# Substitutions in a nanobody against a DUF2695 domain-containing protein

Target, a DUF2695 domain-containing protein from Pseudomonadota: MKTALGSRVAFMKTEDRNRKNAWKAQQRQEAQSAFPLSNVLLESLFQSVETRVENEGCDHTYRFTSGWLSDHQLASTPVLDWLAEHGGFCDCEVVANARDHWEQNK

Starting binder, a nanobody of 117 residues: DVQLVESGGGVVQPGGSLRLSCVASGYTVSENINGWYRQAPGKEREKVAHITTKGKTSYADSAKGRFTISRDESKNTVYLQMNSLRPEDTAAYYCRAYVISQQEGYWGQGTLVTVSS

Modelled complex:
Amino acid sequence: MKTALGSRVAFMKTEDRNRKNAWKAQQRQEAQSAFPLSNVLLESLFQSVETRVENEGCDHTYRFTSGWLSDHQLASTPVLDWLAEHGGFCDCEVVANARDHWEQNK
Amino acid sequence: DVQLVESGGGVVQPGGSLRLSCVASGYTVSENINGWYRQAPGKEREKVAHITTKGKTSYADSAKGRFTISRDESKNTVYLQMNSLRPEDTAAYYCRAYVISQQEGYWGQGTLVTVSS
């Protein structure tokens, strides 16, 4: 028969894990609420920019990202701000950094 | 015409501090995306920090906890406060702006930071 002490230790570990999981879920919800586009559009953006960077290289501007936004008639400021907030200062950083943030939180 | 003029570089001992300034003209810093890059001899230019139109900041791993990017809208200036400097921070530091309405990126001429023991 397990002692009352052992049951308290198991309960305390479960509560700590629940608190950590709730905090992580809240962080994801907050990140998702800040996404400037739907997941479908963000996936299209990241895939398009990745392809262009792989084929043509990055010139340390947003030329492919801005082109994609213009082609989709989307406002640039909110998307570029969000990309830059998450480490994307140019097309290659958009693919390398901002995409990872999105993948972890989508 | 957009211009970015960096200043504040110099020679400093390890553990020291420097504050870089980037005076911008031809655009408003608070309406655009600004940042700092650096390039050490023989290496690729790399991001150090940036600040968005809303004032949100981001840092390269090498800079986190030691460097702070900020701006002063009244002087149209972007700053990089560099603390706890190390020899590996030795590089030319470049102010960077992306002017959203123009879809154009601009670089300053650079300011040299040398950290030597």

Numbering ran sequentially along each chain, without an antibody scheme. The target site combined helical residues, including S66, T77, L80, D81, A84 and E85, with loop residues such as H60, Y62 and F89. The binder's CDR2 loop faced target D81 through F89, and its CDR3 loop reached target H60, Y62, S66, T77 and L80.

All structures and outcomes were computed, and none was confirmed by experiment. Each binder mutant was built from and compared with the baseline, the best design up to that point.

## 1. S to L at position 58

This mutant was predicted to bind far more tightly than the starting design. In CDR2, S58 had only grazed target A84, E85 and G87, whereas leucine packed against target E85 and F89, probably covering exposed nonpolar surface. Binder K47 gained a salt bridge to target E93, while binder T52 lost packing on target D81. The mutant became the baseline.

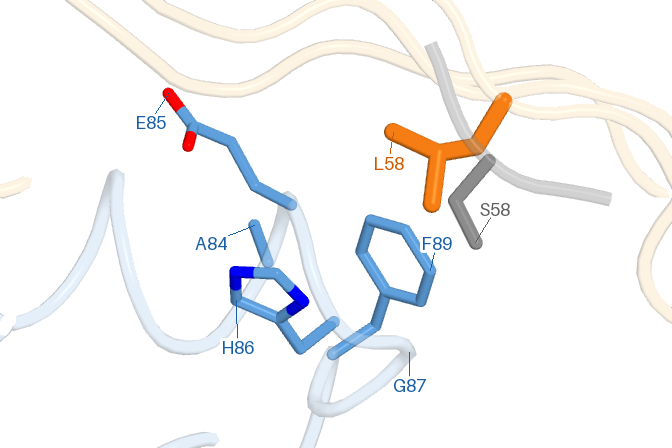
S to L at position 58 near target A84, E85 and F89, with the old side chain gray, the new one orange and target residues blue. The close-ups each come from a single predicted structure, whose polar contacts are dashed; the discussion ignores those that don't recur across predictions.

## 2. Y to R at position 98

With this substitution, modelled binding weakened sharply. Y98 in CDR3 had rested against target T61, Y62 and L80 and hydrogen-bonded to target S66. The mutant could not be placed reliably, so a poor fit of charge in this partly nonpolar patch was only an inference.

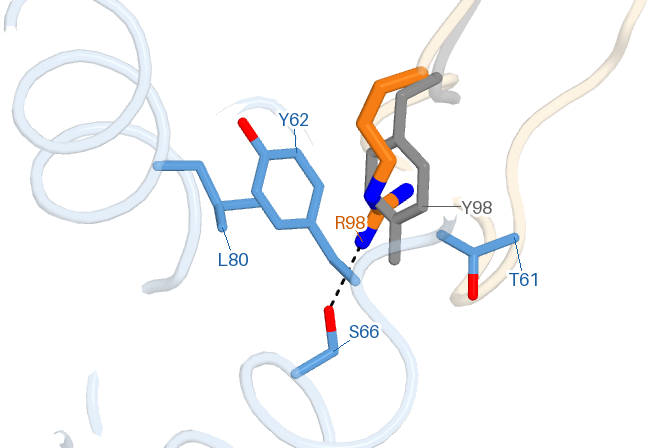
Y to R at position 98, with target T61, Y62, S66 and L80.

## 3. Y to F at position 98

Predicted binding showed a large loss relative to the baseline. Phenylalanine still met target Y62 and L80 but lost target T61 and, lacking a hydroxyl, the hydrogen bond to target S66. Binder L58 also left target E85. An aromatic ring alone appeared insufficient.

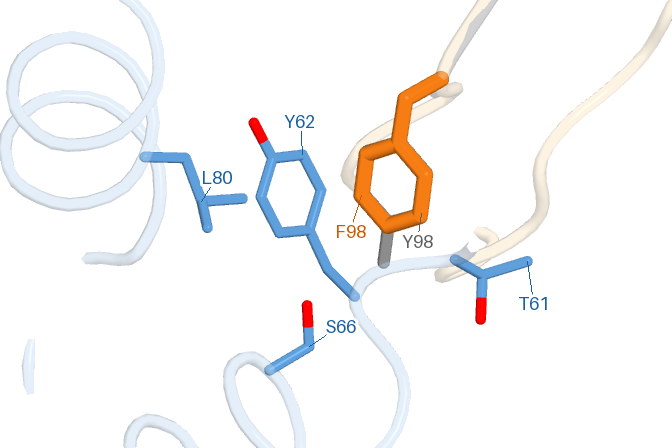
Y to F at position 98, with target T61, Y62, S66 and L80.

## 4. I to L at position 100

The mutant's computed grip was far looser than before. I100 in CDR3 had nestled against target T77 and L80. Leucine has the same size but branches farther from the backbone, so shape may have mattered, though no dependable complex emerged to show how.

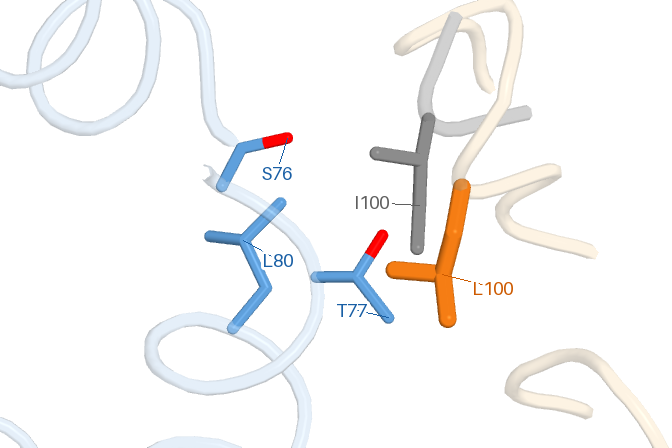
I to L at position 100, with target S76, T77 and L80.

## 5. K to R at position 54

This mutant was expected to bind more tightly than the baseline. The CDR2 residue kept its backbone hydrogen bond to target D81, and now also packed against it and formed salt bridges with target D81 and E85. Arginine's broad charged group plausibly suited these acids, a helical turn apart. Binder I33 lost target A84 and F89, and binder T52 lost target A84. R54 was carried forward with L58.

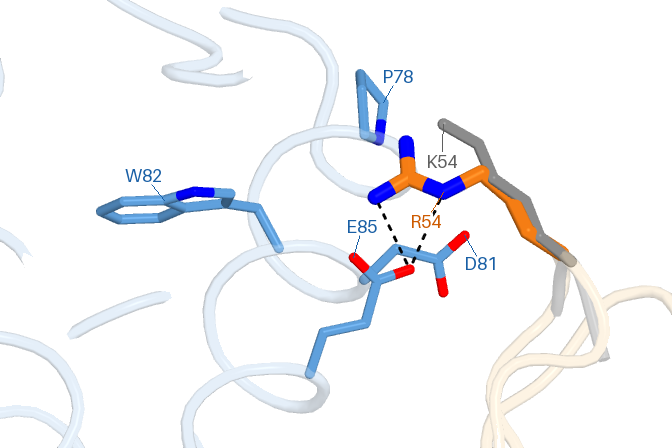
K to R at position 54, with target D81, W82 and E85.

## 6. Y to S at position 98

With serine here, predicted binding weakened. It touched target Y62 but lost target L80 and the hydrogen bond to target S66, presumably because its hydroxyl could not reach as far as tyrosine's. Target A84 regained binder I33 and lost binder L58.

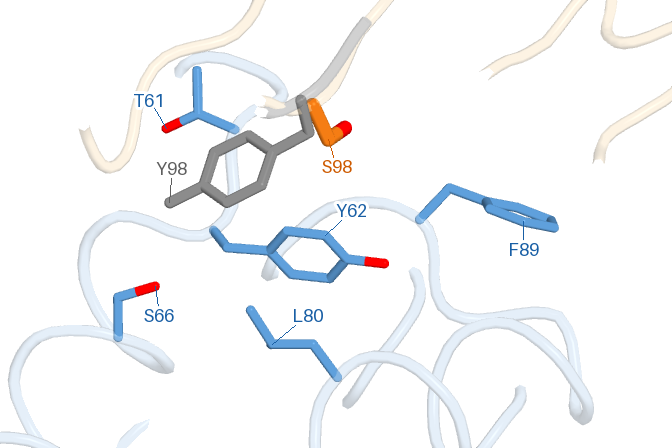
Y to S at position 98, with target Y62, S66 and L80.

## 7. H to F at position 50

The computed result was a loss of binding relative to the baseline. Either ring at this CDR2 position lay against target F89, so the contacts did not explain the difference. H50 stayed.

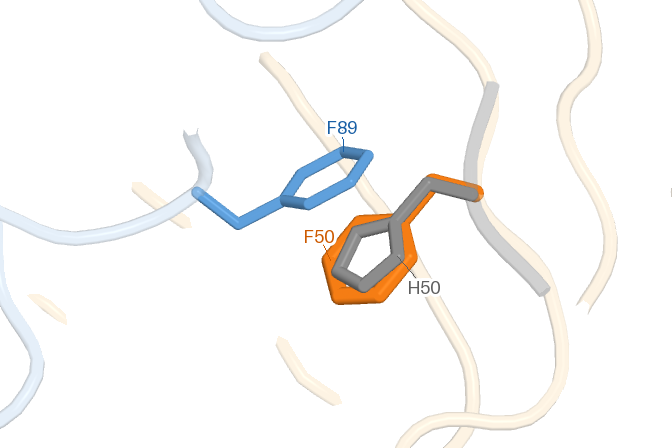
H to F at position 50, with target F89.

## 8. Y to R at position 98

On the baseline containing R54, this mutant's modelled grip was far looser than before. Tyrosine had packed against target Y62 and L80 and bonded to target S66, whereas arginine again left the binder's placement uncertain.

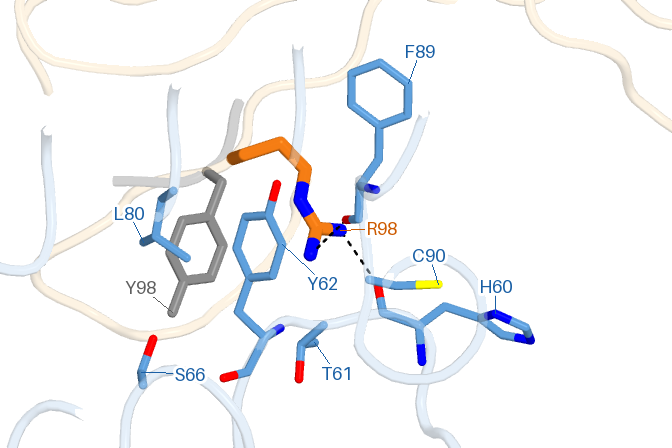
Y to R at position 98, with target Y62, S66, L80 and F89.

## 9. T to L at position 52

This mutant was predicted to bind about as well as the baseline. T52 in CDR2 had only brushed target D81, A84 and E85. Leucine packed against them, and binder K56 gained a salt bridge to target E85. Lost packing of binder K47 on target E93 and binder L58 on target A84 may have offset this. T52 was retained.

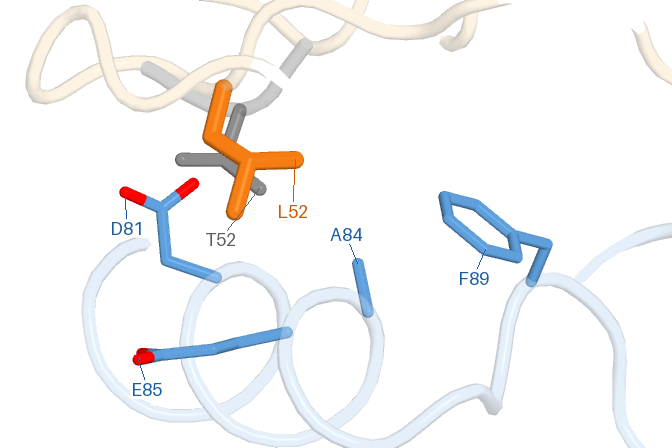
T to L at position 52, with target D81, A84 and E85.

## 10. R to S at position 54

When serine replaced arginine, computed binding weakened. The backbone hydrogen bond to target D81 survived, but the packing there and the salt bridges to target D81 and E85 disappeared. Binder L58 also left target A84. Losing charge pairing without a replacement was the likely cost.

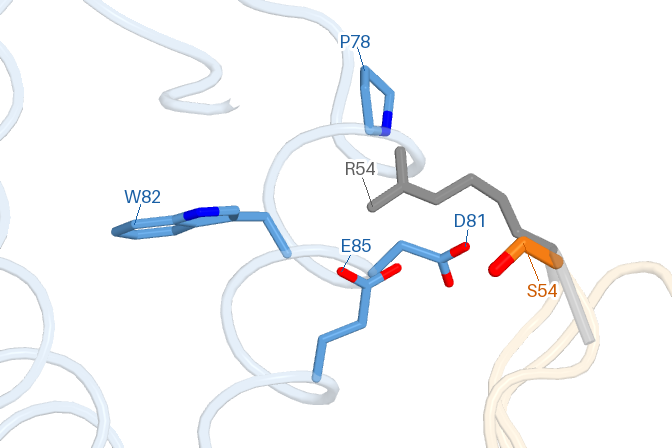
R to S at position 54, with target D81, W82 and E85.

## 11. R to L at position 96

Modelled binding fell below the baseline. R96 in CDR3 had hydrogen-bonded to the backbone of target H60, while leucine, whose side chain has no donor, found no stable contact. Binder R54 also lost its salt bridge to target D81, and binder L58 lost target A84.

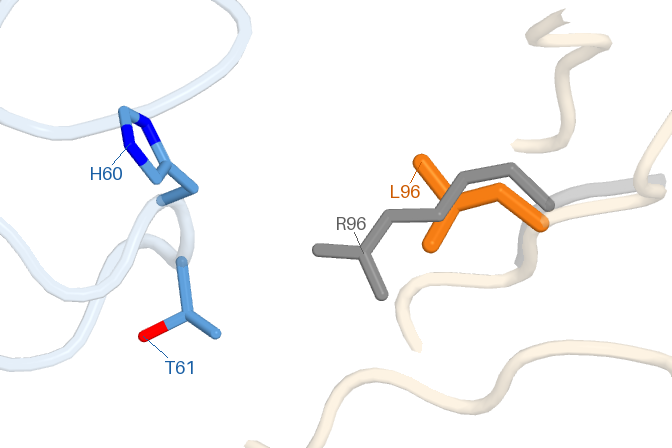
R to L at position 96, with target H60 and T61.

## 12. T to K at position 53

The predicted grip was much looser than before. T53 in CDR2 had packed against target T77 and D81, hydrogen-bonding to the latter through both backbone and side chain. Lysine gave no trustworthy bound structure. Despite the nearby acid, it may have been too long for this close fit.

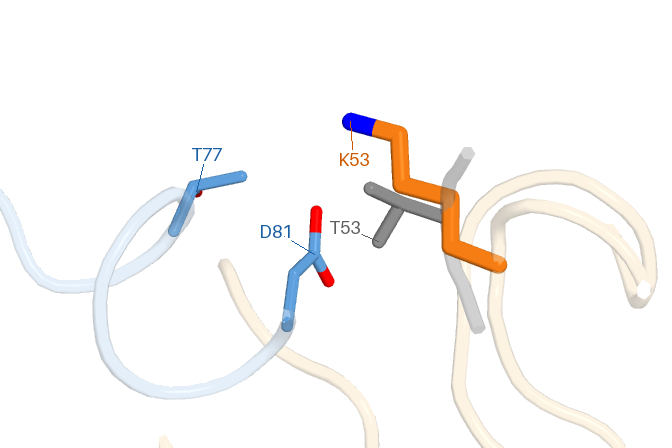
T to K at position 53, with target T77 and D81.

## 13. T to Q at position 52

This mutant was expected to bind far less tightly than the baseline. Threonine had lightly touched target D81, A84 and E85, and glutamine produced no reliable arrangement. Since leucine had been tolerated, size alone seemed an unlikely cause, and the contacts offered no other.

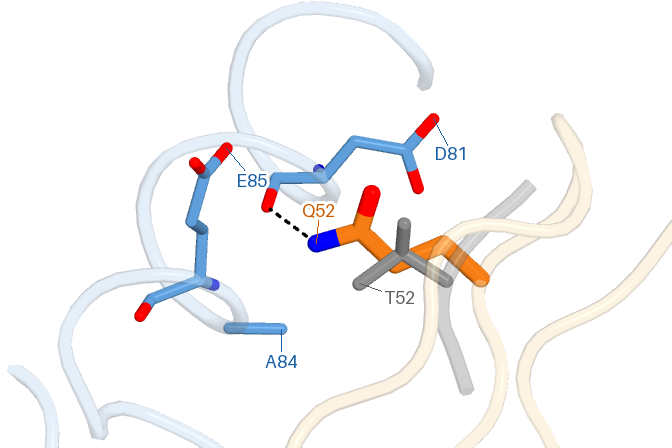
T to Q at position 52, with target D81, A84 and E85.

## 14. Q to S at position 103

With this substitution, modelled binding persisted almost unchanged. Q103 in CDR3 had leaned on target S66 and hydrogen-bonded to target S70, whereas serine only skimmed target S66. Those contacts apparently contributed little. The baseline kept Q103.

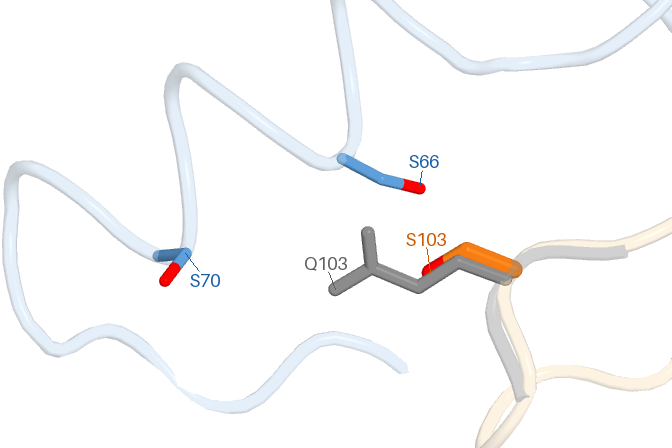
Q to S at position 103, with target S66 and S70.

## 15. I to L at position 100

With R54 present, the result was a large predicted loss of binding. Isoleucine had packed against target T77 and L80, and the leucine mutant again had no well-defined placement, consistent with a need for isoleucine's shape.

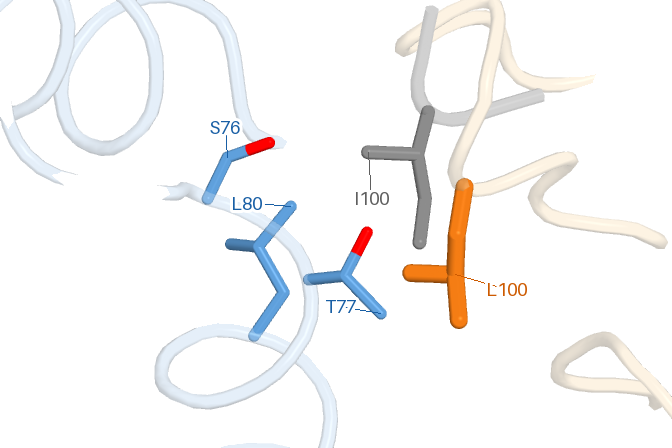
I to L at position 100, with target S76, T77 and L80.

## 16. Y to P at position 98

The computed grip was far looser than before. Proline kept target Y62 but lost target L80 and S66. Binder V99 gained target Y62, while binder I100 came away from target T77 and L80, suggesting that proline's constrained backbone had reshaped CDR3.

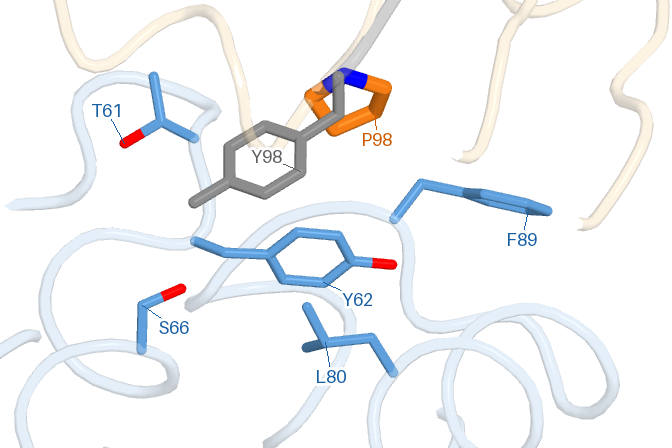
Y to P at position 98, with target Y62, S66 and L80.

## 17. R to V at position 96

This mutant was predicted to bind less tightly than the baseline. Valine traded the hydrogen bond to target H60 for packing against target F89. Target A84 gained a hydrogen bond from binder H50 to its backbone and packing from binder T52, but lost binder L58. As with leucine, a nonpolar side chain seemed unable to make up for arginine's bond.

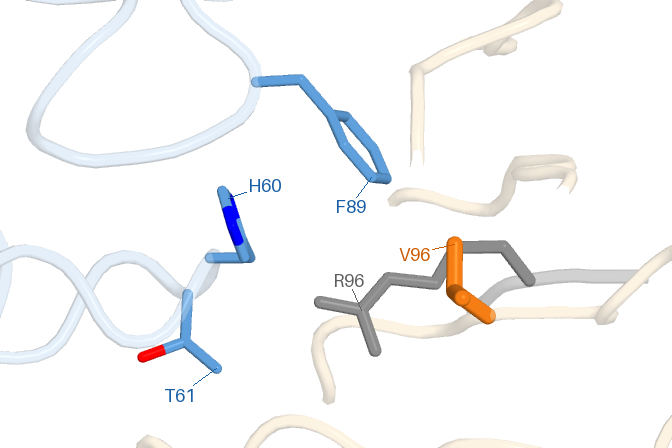
R to V at position 96, with target H60, T61 and F89.

## 18. L to I at position 58

When isoleucine replaced leucine, predicted binding strengthened. Both packed against target A84, E85 and F89, and the only new contact was binder T52 against target D81. The altered branching may have seated CDR2 better. I58 joined R54 in the baseline.

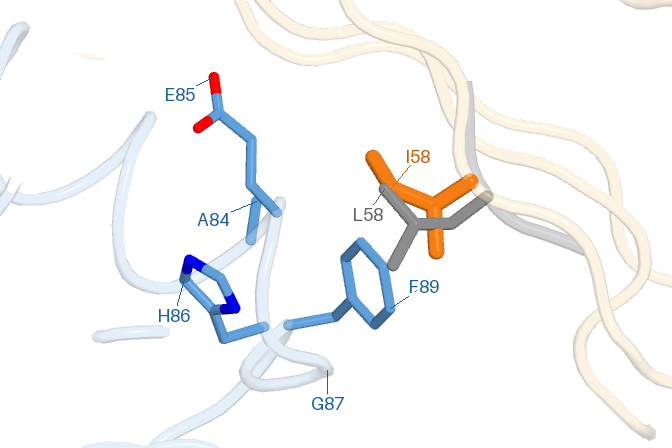
L to I at position 58, with target A84, E85 and F89.

## 19. R to S at position 54

Computed binding was about level with the baseline containing I58. Here R54 had packed against target D81 and formed a salt bridge only with target E85. Serine made a backbone hydrogen bond to target D81, and binder K56 took up a salt bridge to target E85. That replacement, absent in mutant 10, may explain the tolerance. R54 was retained.

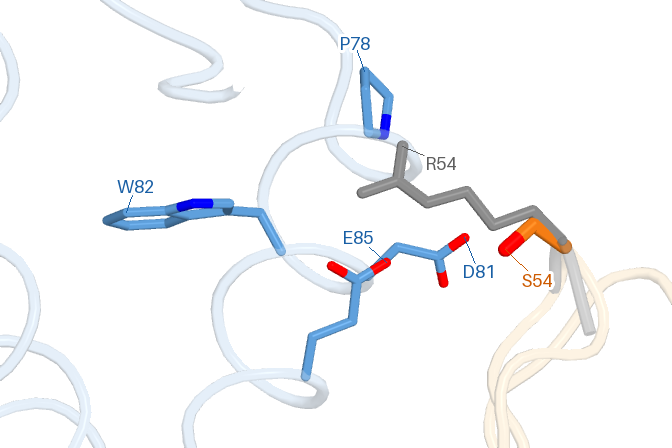
R to S at position 54, with target D81, W82 and E85.

## The best design and what the target wants

Mutant 18 was best overall, with far stronger predicted binding than the start. It carried K to R at position 54 and S to I at position 58.

Final sequence: DVQLVESGGGVVQPGGSLRLSCVASGYTVSENINGWYRQAPGKEREKVAHITTRGKTIYADSAKGRFTISRDESKNTVYLQMNSLRPEDTAAYYCRAYVISQQEGYWGQGTLVTVSS

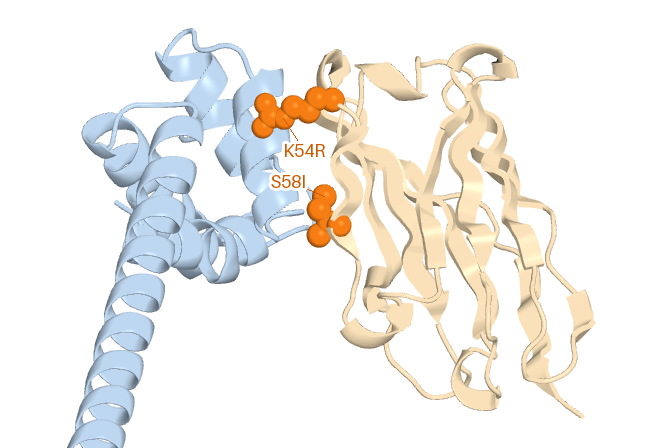
The final complex, with the target pale blue, the binder pale orange and side chains that differ from the start as orange spheres.

In CDR2, the predictions favored a branched nonpolar residue at position 58, isoleucine above leucine, against target A84, E85 and F89. They also favored binder T53 hydrogen-bonded to target D81, binder H50 beside target F89, and a positive charge near target D81 and E85. Binder R54 supplied that charge, although binder K56 appeared able to stand in on the I58 background.

In CDR3, they favored binder Y98, with its ring against target Y62 and L80 and its hydroxyl reaching target S66. Binder I100 was preferred against target T77 and L80, and binder R96 as a donor to the backbone of target H60.

The predictions argued against R, F, S or P at binder position 98, L at 100, K at 53, Q at 52, F at 50, and L or V at 96. L at 52 and S at 103 were tolerated without benefit. Even conservative substitutions at 98 and 100 carried large predicted costs, so the exact shape and reach of a side chain appeared to matter as well as its chemical class.